Designing an antibody Fv against a bacterial SET domain-containing protein

The target is a SET domain-containing protein from Pseudomonadota. The site is mostly loops, bordered by helices and strands.

Target sequence: MTIQSPSVYIKDTGTTKGRGAYASRPHAKGETVEACPVVLFTGSYTSIPEEVRKLLFNWGVLAHTTSGHCLALGYGSMYNHENPANMRYEADVELRLLRFVAIRDIAADEELTVNYNAVGGGHVSERDTWFTGQGVEPYAAESDA

Starting Fv: VH: QVQLVQSGAEVKKPGSSVKVSCKASGGSIIDMYLSWVRQAPGQGLEWMGWIIPVEDKTNYAQKFQGRVIITADESSNTAYMELNSLKSEDTAVYYCAKDELINDPDSPHLGTLVLYIWGQGTMVTVSS VL: DIVLTQTPLSLPVSLGDQASISCRSSQSLLNSDGNTYLHWYLQKPGQSPKLLIYKVSNRLSGVPDRFSGSGSGTDFTLKISRVEAEDLGVYFCSQLGDGLRSTFGAGTKLELK

Structure prediction before any mutation:
Amino acid sequence: MTIQSPSVYIKDTGTTKGRGAYASRPHAKGETVEACPVVLFTGSYTSIPEEVRKLLFNWGVLAHTTSGHCLALGYGSMYNHENPANMRYEADVELRLLRFVAIRDIAADEELTVNYNAVGGGHVSERDTWFTGQGVEPYAAESDA
Amino acid sequence: QVQLVQSGAEVKKPGSSVKVSCKASGGSIIDMYLSWVRQAPGQGLEWMGWIIPVEDKTNYAQKFQGRVIITADESSNTAYMELNSLKSEDTAVYYCAKDELINDPDSPHLGTLVLYIWGQGTMVTVSS
Amino acid sequence: DIVLTQTPLSLPVSLGDQASISCRSSQSLLNSDGNTYLHWYLQKPGQSPKLLIYKVSNRLSGVPDRFSGSGSGTDFTLKISRVEAEDLGVYFCSQLGDGLRSTFGAGTKLELK
């Protein structure tokens, strides 16, 4: 399998989020935006340096186990949180990839986001106020009335 | 806000089947991890299985393997749990529940998977 | 399959008492990643279960500090330092195992004497 560079660029968001990843071109719903090779960590979480821990994904959940963490190479660690987000992610266990997939049409120059509180990143989650100070603001939906 | 709203109570005879629905709002069911959990009167919680609709995968507790079918329909934003060959001991409240990742303040990216959003429950009574 | 055994099944208390609820697992819940995926839920009468504590000892945001969880390996405890009326209901421990398969204890009913 050949992995091509993604159509993604990085810039300062001008917010407490810091840097963000943006679409260089439109992406259709269902399109793979980036396929990221992963570095897997299967040992104790606390043995991993703190700055690396901040970047890890829960590989175990994605692979349907209870353990394992991964560092997504490429831009995988650069996608900011949004609720709802415009991408989901999934593990390709055989190829050891984390695949970021558009869940709606994404315009060029739109920020590419995942939901840190949703398994697989894409769907709406309950509001989570602990994100304050991480550069990420949880999305809270208006009343559904 | 994500909400899960289940179908109404059902009374069934032994040997029949029941199909309970779980309609999601505030989010798309195709992207959710959903479990079904039941609770017999005066008893504890019993996990029945999960569905990951976007992966088209299910996993069932051994006790229910062969009797339970969990499905999801993206167009109606609804999950279903069908339990076949009903017996009196299947009398219970049936819940659907959505998983979420709960992040520690010190580990914002490494969420813990928990059953966080629960439907209101559906009473299924199996009697002759 | 992992079995969670809770004791006691019923715990009568007076308001202001300390309460202690035990959950015992049929095998160690210590994960190779160093975490223990043992959680506690409260189900109030007529309501769905609500998460209180995740990974043994971590209180969910909004859960009062009178709730504390502890334990390791096969033995786990939920304590309430001073029981209030809003704490009454049934407490369940749960674990998440391989294959993302959950199991629950039978529950402990916290009720007034």

The prefixes H: and L: mark the binder's heavy and light chains; unprefixed residues are the target's. Numbering is sequential along each chain. All structures and outcomes are computed, and none has been tested experimentally.

1. In which direction does H:E55T/L:L96A shift affinity? Result: Sharply downward, by prediction. In the starting design, H:Glu55 in CDR-H2 hydrogen-bonds to His64, and L:Leu96 in CDR-L3 grazes Thr66. The new design cannot be placed reliably on the target. Threonine may be too short to reach His64, but either replacement could be responsible. The starting design remains the current lead.

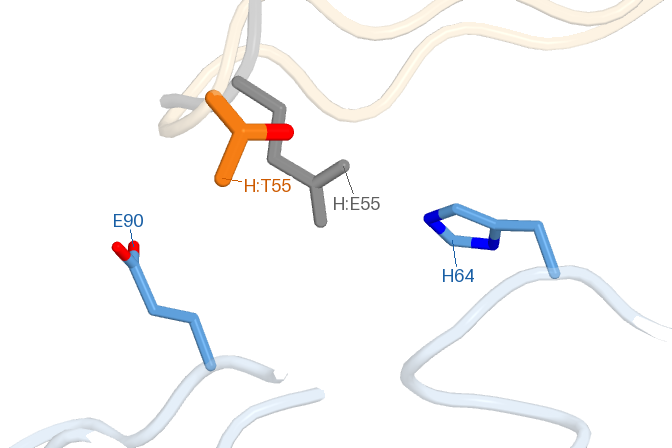
H:E55T near His64 and Glu90, with the old side chain gray, the new one orange and target residues blue. These views use one predicted model apiece and draw its polar contacts as dashes; the description keeps to bonds found in a majority of the models.

2. Say we build in H:E100T/H:L113N/L:G99L: gain, loss or no real change? Result: A large predicted loss. In CDR-H3, H:Glu100 lies against Ser125 and bonds to the Glu126 backbone, while H:Leu113 covers Val61 and Val119. L:Gly99 in CDR-L3 pairs backbones with His64. No dependable complex emerges afterward. Shortening the glutamate, putting a polar amide against valines or crowding the glycine position could each contribute.

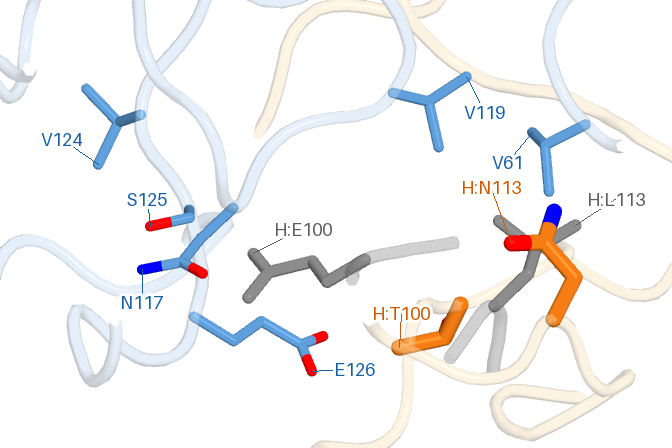
H:E100T/H:L113N with Val61, Val119, Ser125 and Glu126.

3. Would H:I52R/H:H109K/L:S32Y bind better or worse than the current lead? Result: Better, as modelled. In CDR-H2, H:Ile52 rests on His64, whereas the longer H:Arg52 hydrogen-bonds to the Val119 backbone. H:Lys109 in CDR-H3 keeps histidine's bond to the Lys54 backbone and lays its flexible chain along Leu56, Phe57 and Tyr116. L:Tyr32 in CDR-L1 trades a hydrogen bond to Ser67 for packing against Thr42 and Ser67. Greater reach may help, though no replacement earns the credit alone. This design becomes the current lead.

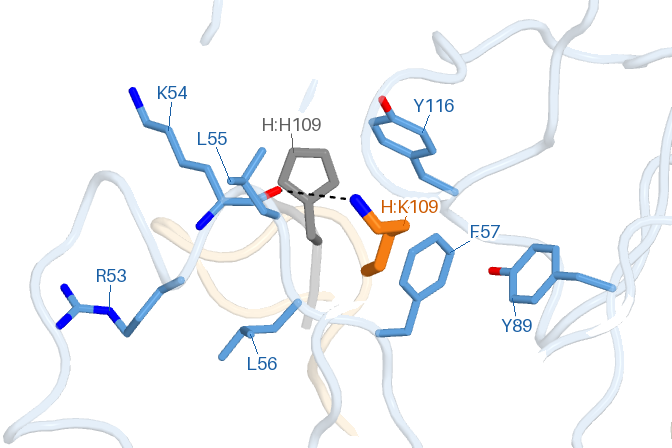
H:H109K with Lys54, Leu56, Phe57 and Tyr116.

4. Would H:K109F/H:L113I/L:Y32S be preferred over the current lead? Result: No, the lead is predicted to bind far better. H:Phe109 sits against Arg53 and Lys54, giving up lysine's hydrogen bond and its contacts with Leu56, Phe57 and Tyr116. H:Ile113 still meets Val61 and Val119, and L:Ser32 only skims the target. A rigid ring with no donor plausibly substitutes poorly for lysine, but its effect is not isolated.

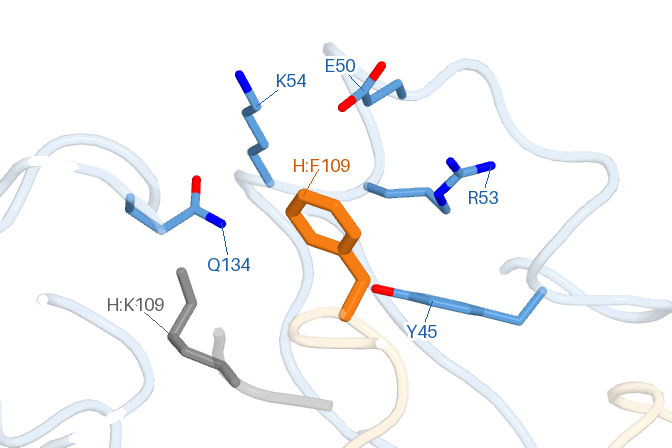
H:K109F near Arg53 and Lys54, with the old binder laid onto the new pose.

5. Which way does H:L113F alone move affinity? Result: Downward; computed affinity drops steeply. Leucine touches both Val61 and Val119, while phenylalanine keeps only Val119. Elsewhere, H:Asp31 loses its bond to the His123 backbone and H:Pro108 leaves Lys54, although H:Ser107 gains a bond to Tyr45. In this background, the ring seems to fit the hydrophobic patch less well.

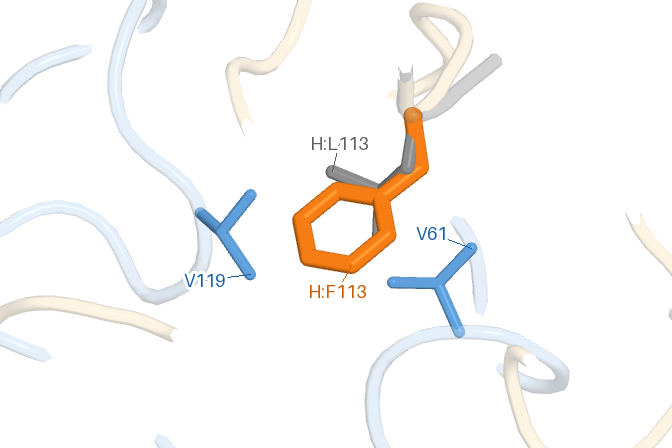
H:L113F with Val61 and Val119.

6. Does L:L60F bring a gain, a loss or no real change? Result: No real change in predicted binding. L:Leu60 in CDR-L2 just reaches Arg127, and phenylalanine packs against it. Aromatic rings often pair well with arginine, but this contact apparently adds little, and the replacement is not kept.

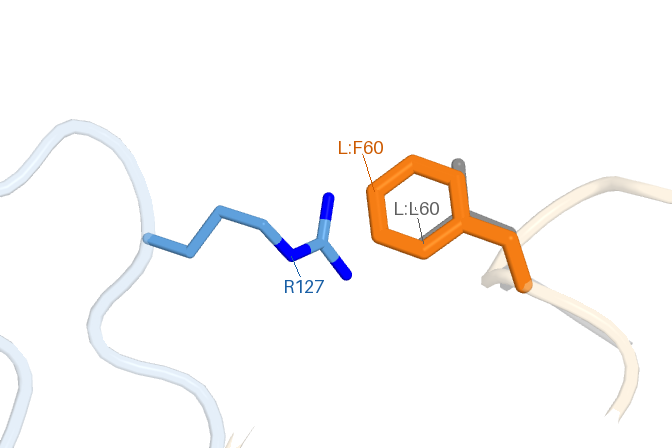
L:L60F beside Arg127.

7. Would H:P108S/L:G97Q bind better or worse than the current lead? Result: Much worse, by prediction. H:Pro108 in CDR-H3 nestles among Lys54, Tyr116, Trp130 and Phe131. Serine retains only Tyr116, adding a bond to its backbone. In CDR-L3, L:Gly97 brushes Thr66, while glutamine finds no lasting partner. Proline's nonpolar, loop-stiffening ring probably suits the aromatic cluster, though the glutamine may also cost something.

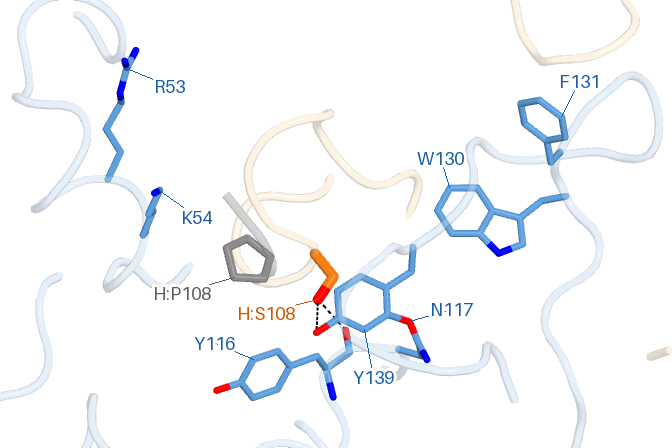
H:P108S with Lys54, Tyr116, Trp130 and Phe131.

8. Would H:L101G be preferred over the current lead? Result: Yes, it is expected to bind better. In the lead's CDR-H3, H:Leu101 simply leans on Asn117. Glycine pairs backbones with Asn117 and uses its main chain to bond to Arg127. H:Met32 now meets His123, and H:Arg52 shifts its bond to the Gly120 backbone. Removing the side chain may let the loop settle closer to the target. This design becomes the current lead.

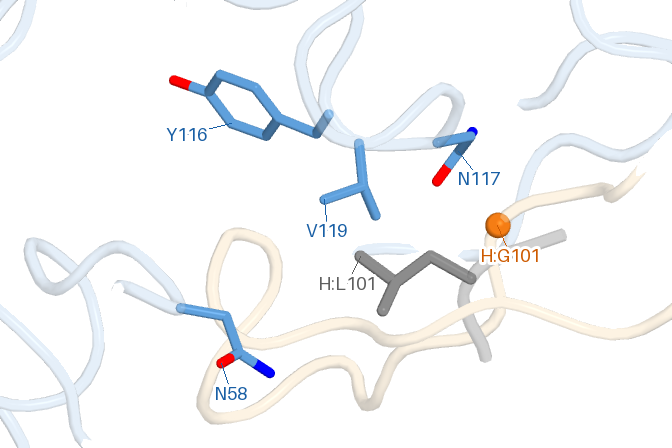
H:L101G with Asn58, Tyr116, Asn117 and Val119.

9. In which direction does H:G111Y shift affinity? Result: Downward; modelled affinity drops. Tyrosine preserves this CDR-H3 position's main-chain bond to Asn58, adds packing with Val61 and Val119, and bonds to the Gly120 backbone. However, H:Asp31 in CDR-H1 loses Gly121 and Gly122, and H:Met32 loses His123. The added bulk appears to win local contacts at a neighboring loop's expense.

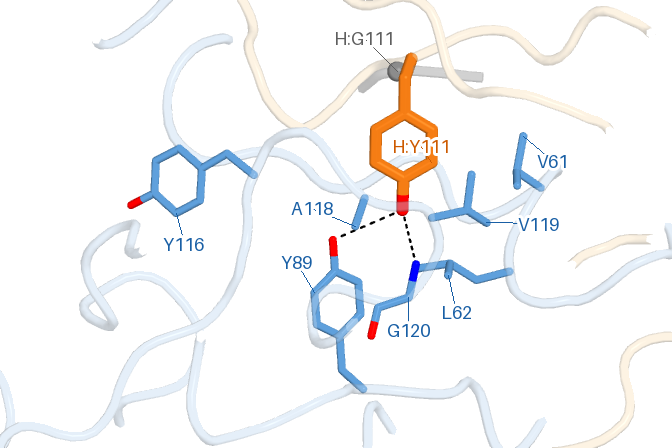
H:G111Y with Val61, Val119 and Gly120.

10. Say we introduce L:S61D/L:D98N: gain, loss or no real change? Result: No real change is predicted. L:Ser61 in CDR-L2 has no stable partner, whereas aspartate forms a salt bridge with Arg127 and a hydrogen bond to Thr129. Arg127 meanwhile loses its contacts with L:Tyr54 and its packing with H:Glu100, so the exchange may cancel out. In CDR-L3, L:Asn98 rests on Thr66 just as aspartate does. Neither replacement is kept.

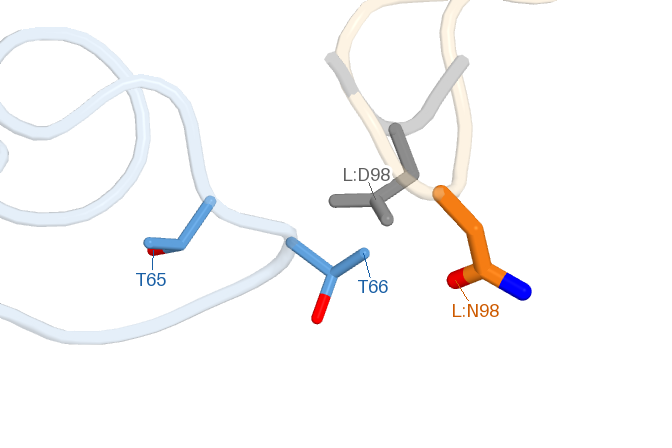
L:D98N with Thr65 and Thr66.

11. Would H:M32F/H:I102V/H:P105D bind better or worse than the current lead? Result: Worse, as computed. H:Phe32 maintains methionine's contact with His123, but adjacent H:Asp31 loses Gly121 and its bonds to the Gly122 and His123 backbones. In CDR-H3, the faint contacts of H:Ile102 with Arg127 and H:Pro105 with Trp130 vanish. A displaced CDR-H1 or a looser CDR-H3 could explain the decline.

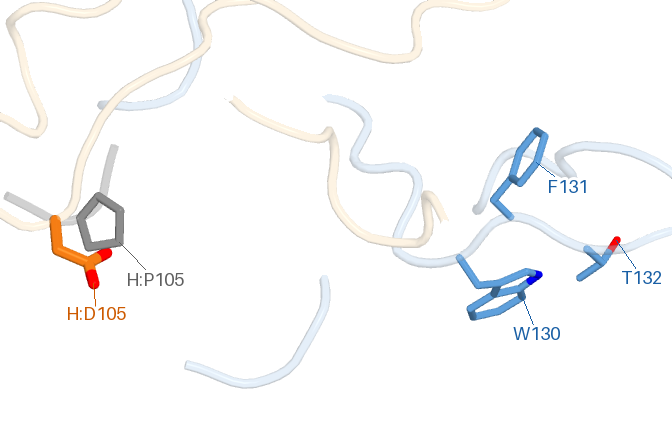
H:P105D with Trp130, Phe131 and Thr132.

12. Would H:E55D/H:G101D be preferred over the current lead? Result: No, its predicted binding is far weaker. H:Glu55 already lies near the like-charged Glu90, and H:Gly101 bonds through its backbone to Asn117 and Arg127. The new design yields no trustworthy arrangement to inspect. H:Asp101 may force bulk and charge into a close backbone approach, while H:Asp55 keeps its charge with less reach.

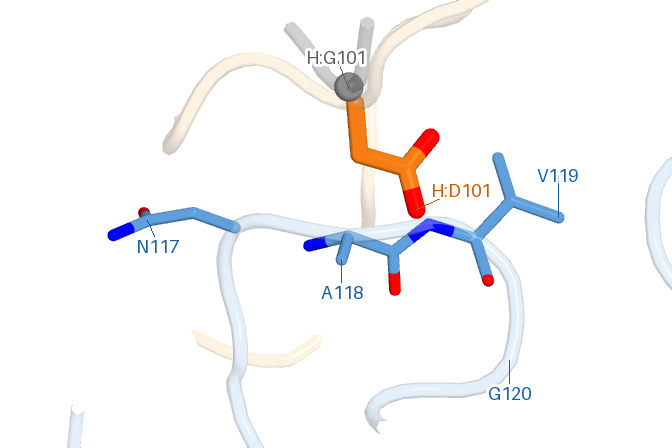
H:G101D with Asn117, Ala118, Val119 and Gly120.

13. Which way does L:L60W move affinity? Result: Neither way; predicted affinity is about the same. In this lead, L:Leu60 already lies against Arg127, and tryptophan does likewise, while some CDR-H1 contacts slip. As with phenylalanine, a ring seems to offer no advantage, and leucine stays.

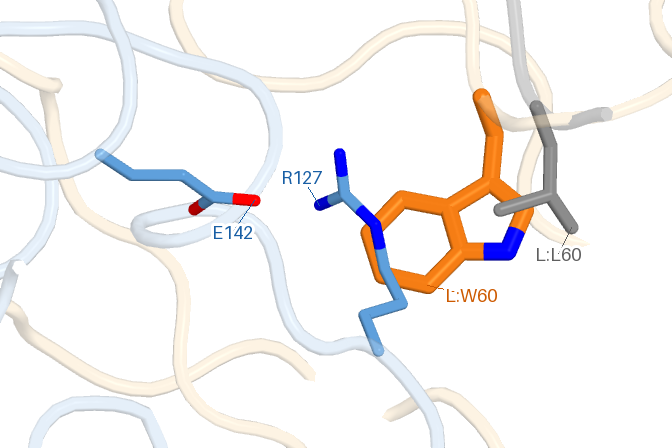
L:L60W with Arg127 and Glu142.

14. Does H:D104F/H:D106F/H:S107N bring a gain, a loss or no real change? Result: A large loss in modelled binding. In CDR-H3, H:Asp104 has no consistent partner, H:Asp106 sits near the like-charged Glu50, and H:Ser107 grazes Tyr45 and Arg53. These sparse contacts do not explain why the new design has no reliable placement. The small polar residues may support the loop's shape.

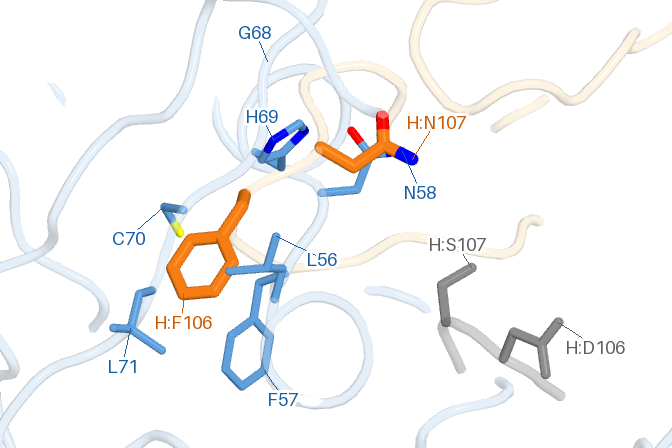
H:D106F/H:S107N near Leu56, Phe57, Asn58 and His69, with the variant laid onto the earlier design's pose.

15. Would H:L113F/L:Y32S bind better or worse than the current lead? Result: Better, by prediction. H:Phe113 only brushes Val119, where leucine packs. L:Ser32 gives up tyrosine's packing with Tyr45 and Ser67 through His69, along with its bond to the Gly68 backbone, for glancing contacts. H:Asp99 gains a hydrogen bond to His123, but the contacts do not readily explain the improvement. Both replacements appear in earlier losing designs, so their pairing or the presence of H:Gly101 may matter. This design becomes the current lead.

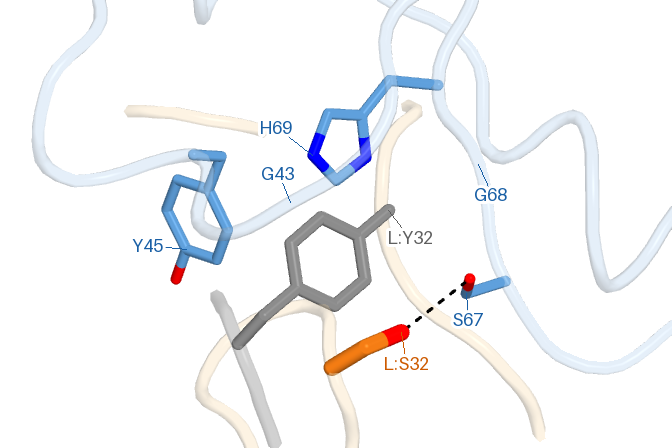
L:Y32S with Tyr45, Ser67, Gly68 and His69.

16. Would H:G27R/H:N103D/H:S107T be preferred over the current lead? Result: No, the lead is expected to bind much better. H:Arg27 in CDR-H1 turns a faint touch on Val124 into a bond to its backbone, and H:Thr107 sits more firmly on Tyr45. However, H:Asp103 in CDR-H3 loses asparagine's bond to the Tyr116 backbone, perhaps because a carboxylate cannot donate one. H:Val2 also leaves Val124, and CDR-H1 loosens around His123, so the blame may be shared.

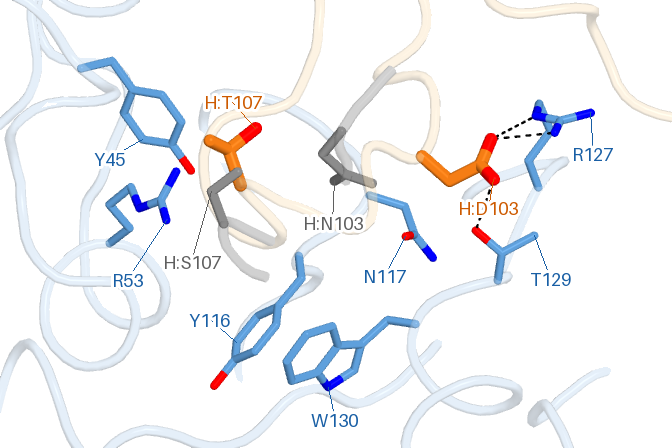
H:N103D/H:S107T with Tyr45, Tyr116, Arg127 and Thr129.

The best overall is design 15, predicted to bind far better than the start. It carries H:I52R/H:L101G/H:H109K/H:L113F, with L:Ser32 restored.

Final Fv: VH: QVQLVQSGAEVKKPGSSVKVSCKASGGSIIDMYLSWVRQAPGQGLEWMGWIRPVEDKTNYAQKFQGRVIITADESSNTAYMELNSLKSEDTAVYYCAKDEGINDPDSPKLGTFVLYIWGQGTMVTVSS VL: DIVLTQTPLSLPVSLGDQASISCRSSQSLLNSDGNTYLHWYLQKPGQSPKLLIYKVSNRLSGVPDRFSGSGSGTDFTLKISRVEAEDLGVYFCSQLGDGLRSTFGAGTKLELK

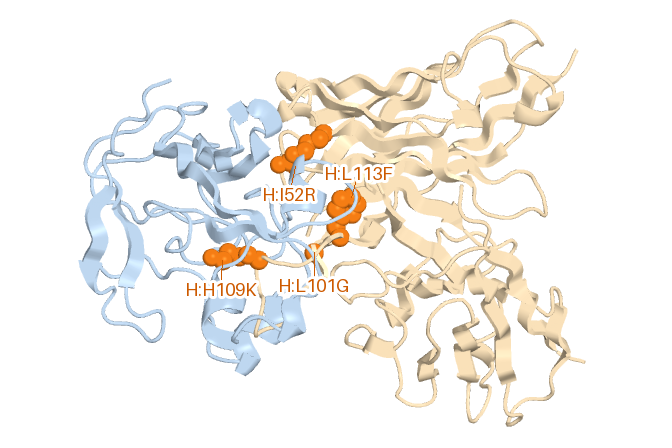
The final complex, with the target pale blue, the binder pale orange and side chains that differ from the start as orange spheres.

The predictions favor an interface carried by CDR-H3 and rich in hydrogen bonds to the target's backbone. The clearest evidence is for glycine, preferred over leucine at H:101 beside Asn117 and over tyrosine at H:111 beside Asn58. Combined replacements suggest a long polar side chain at H:100 for Glu126 and Arg127, a hydrogen-bond donor at H:103, and proline at H:108 against Tyr116 and Trp130. They also point to long, flexible donors at H:52 and H:109.

Around these, the modelled complex uses nonpolar H:Leu110 against Tyr45 and Leu56, H:Asp31 along Gly121 to His123, and aromatic H:Tyr33 and H:Trp50 at His64. Adding light-chain rings or charge near Arg127 brings no evident benefit, and the preferred residues at H:113 and L:32 appear to depend on the rest of the design. The predictions weigh against filling the CDR-H3 glycine positions, exchanging that loop's small polar residues wholesale for bulkier ones, and gaining a local contact while loosening CDR-H1 from the His123 loop.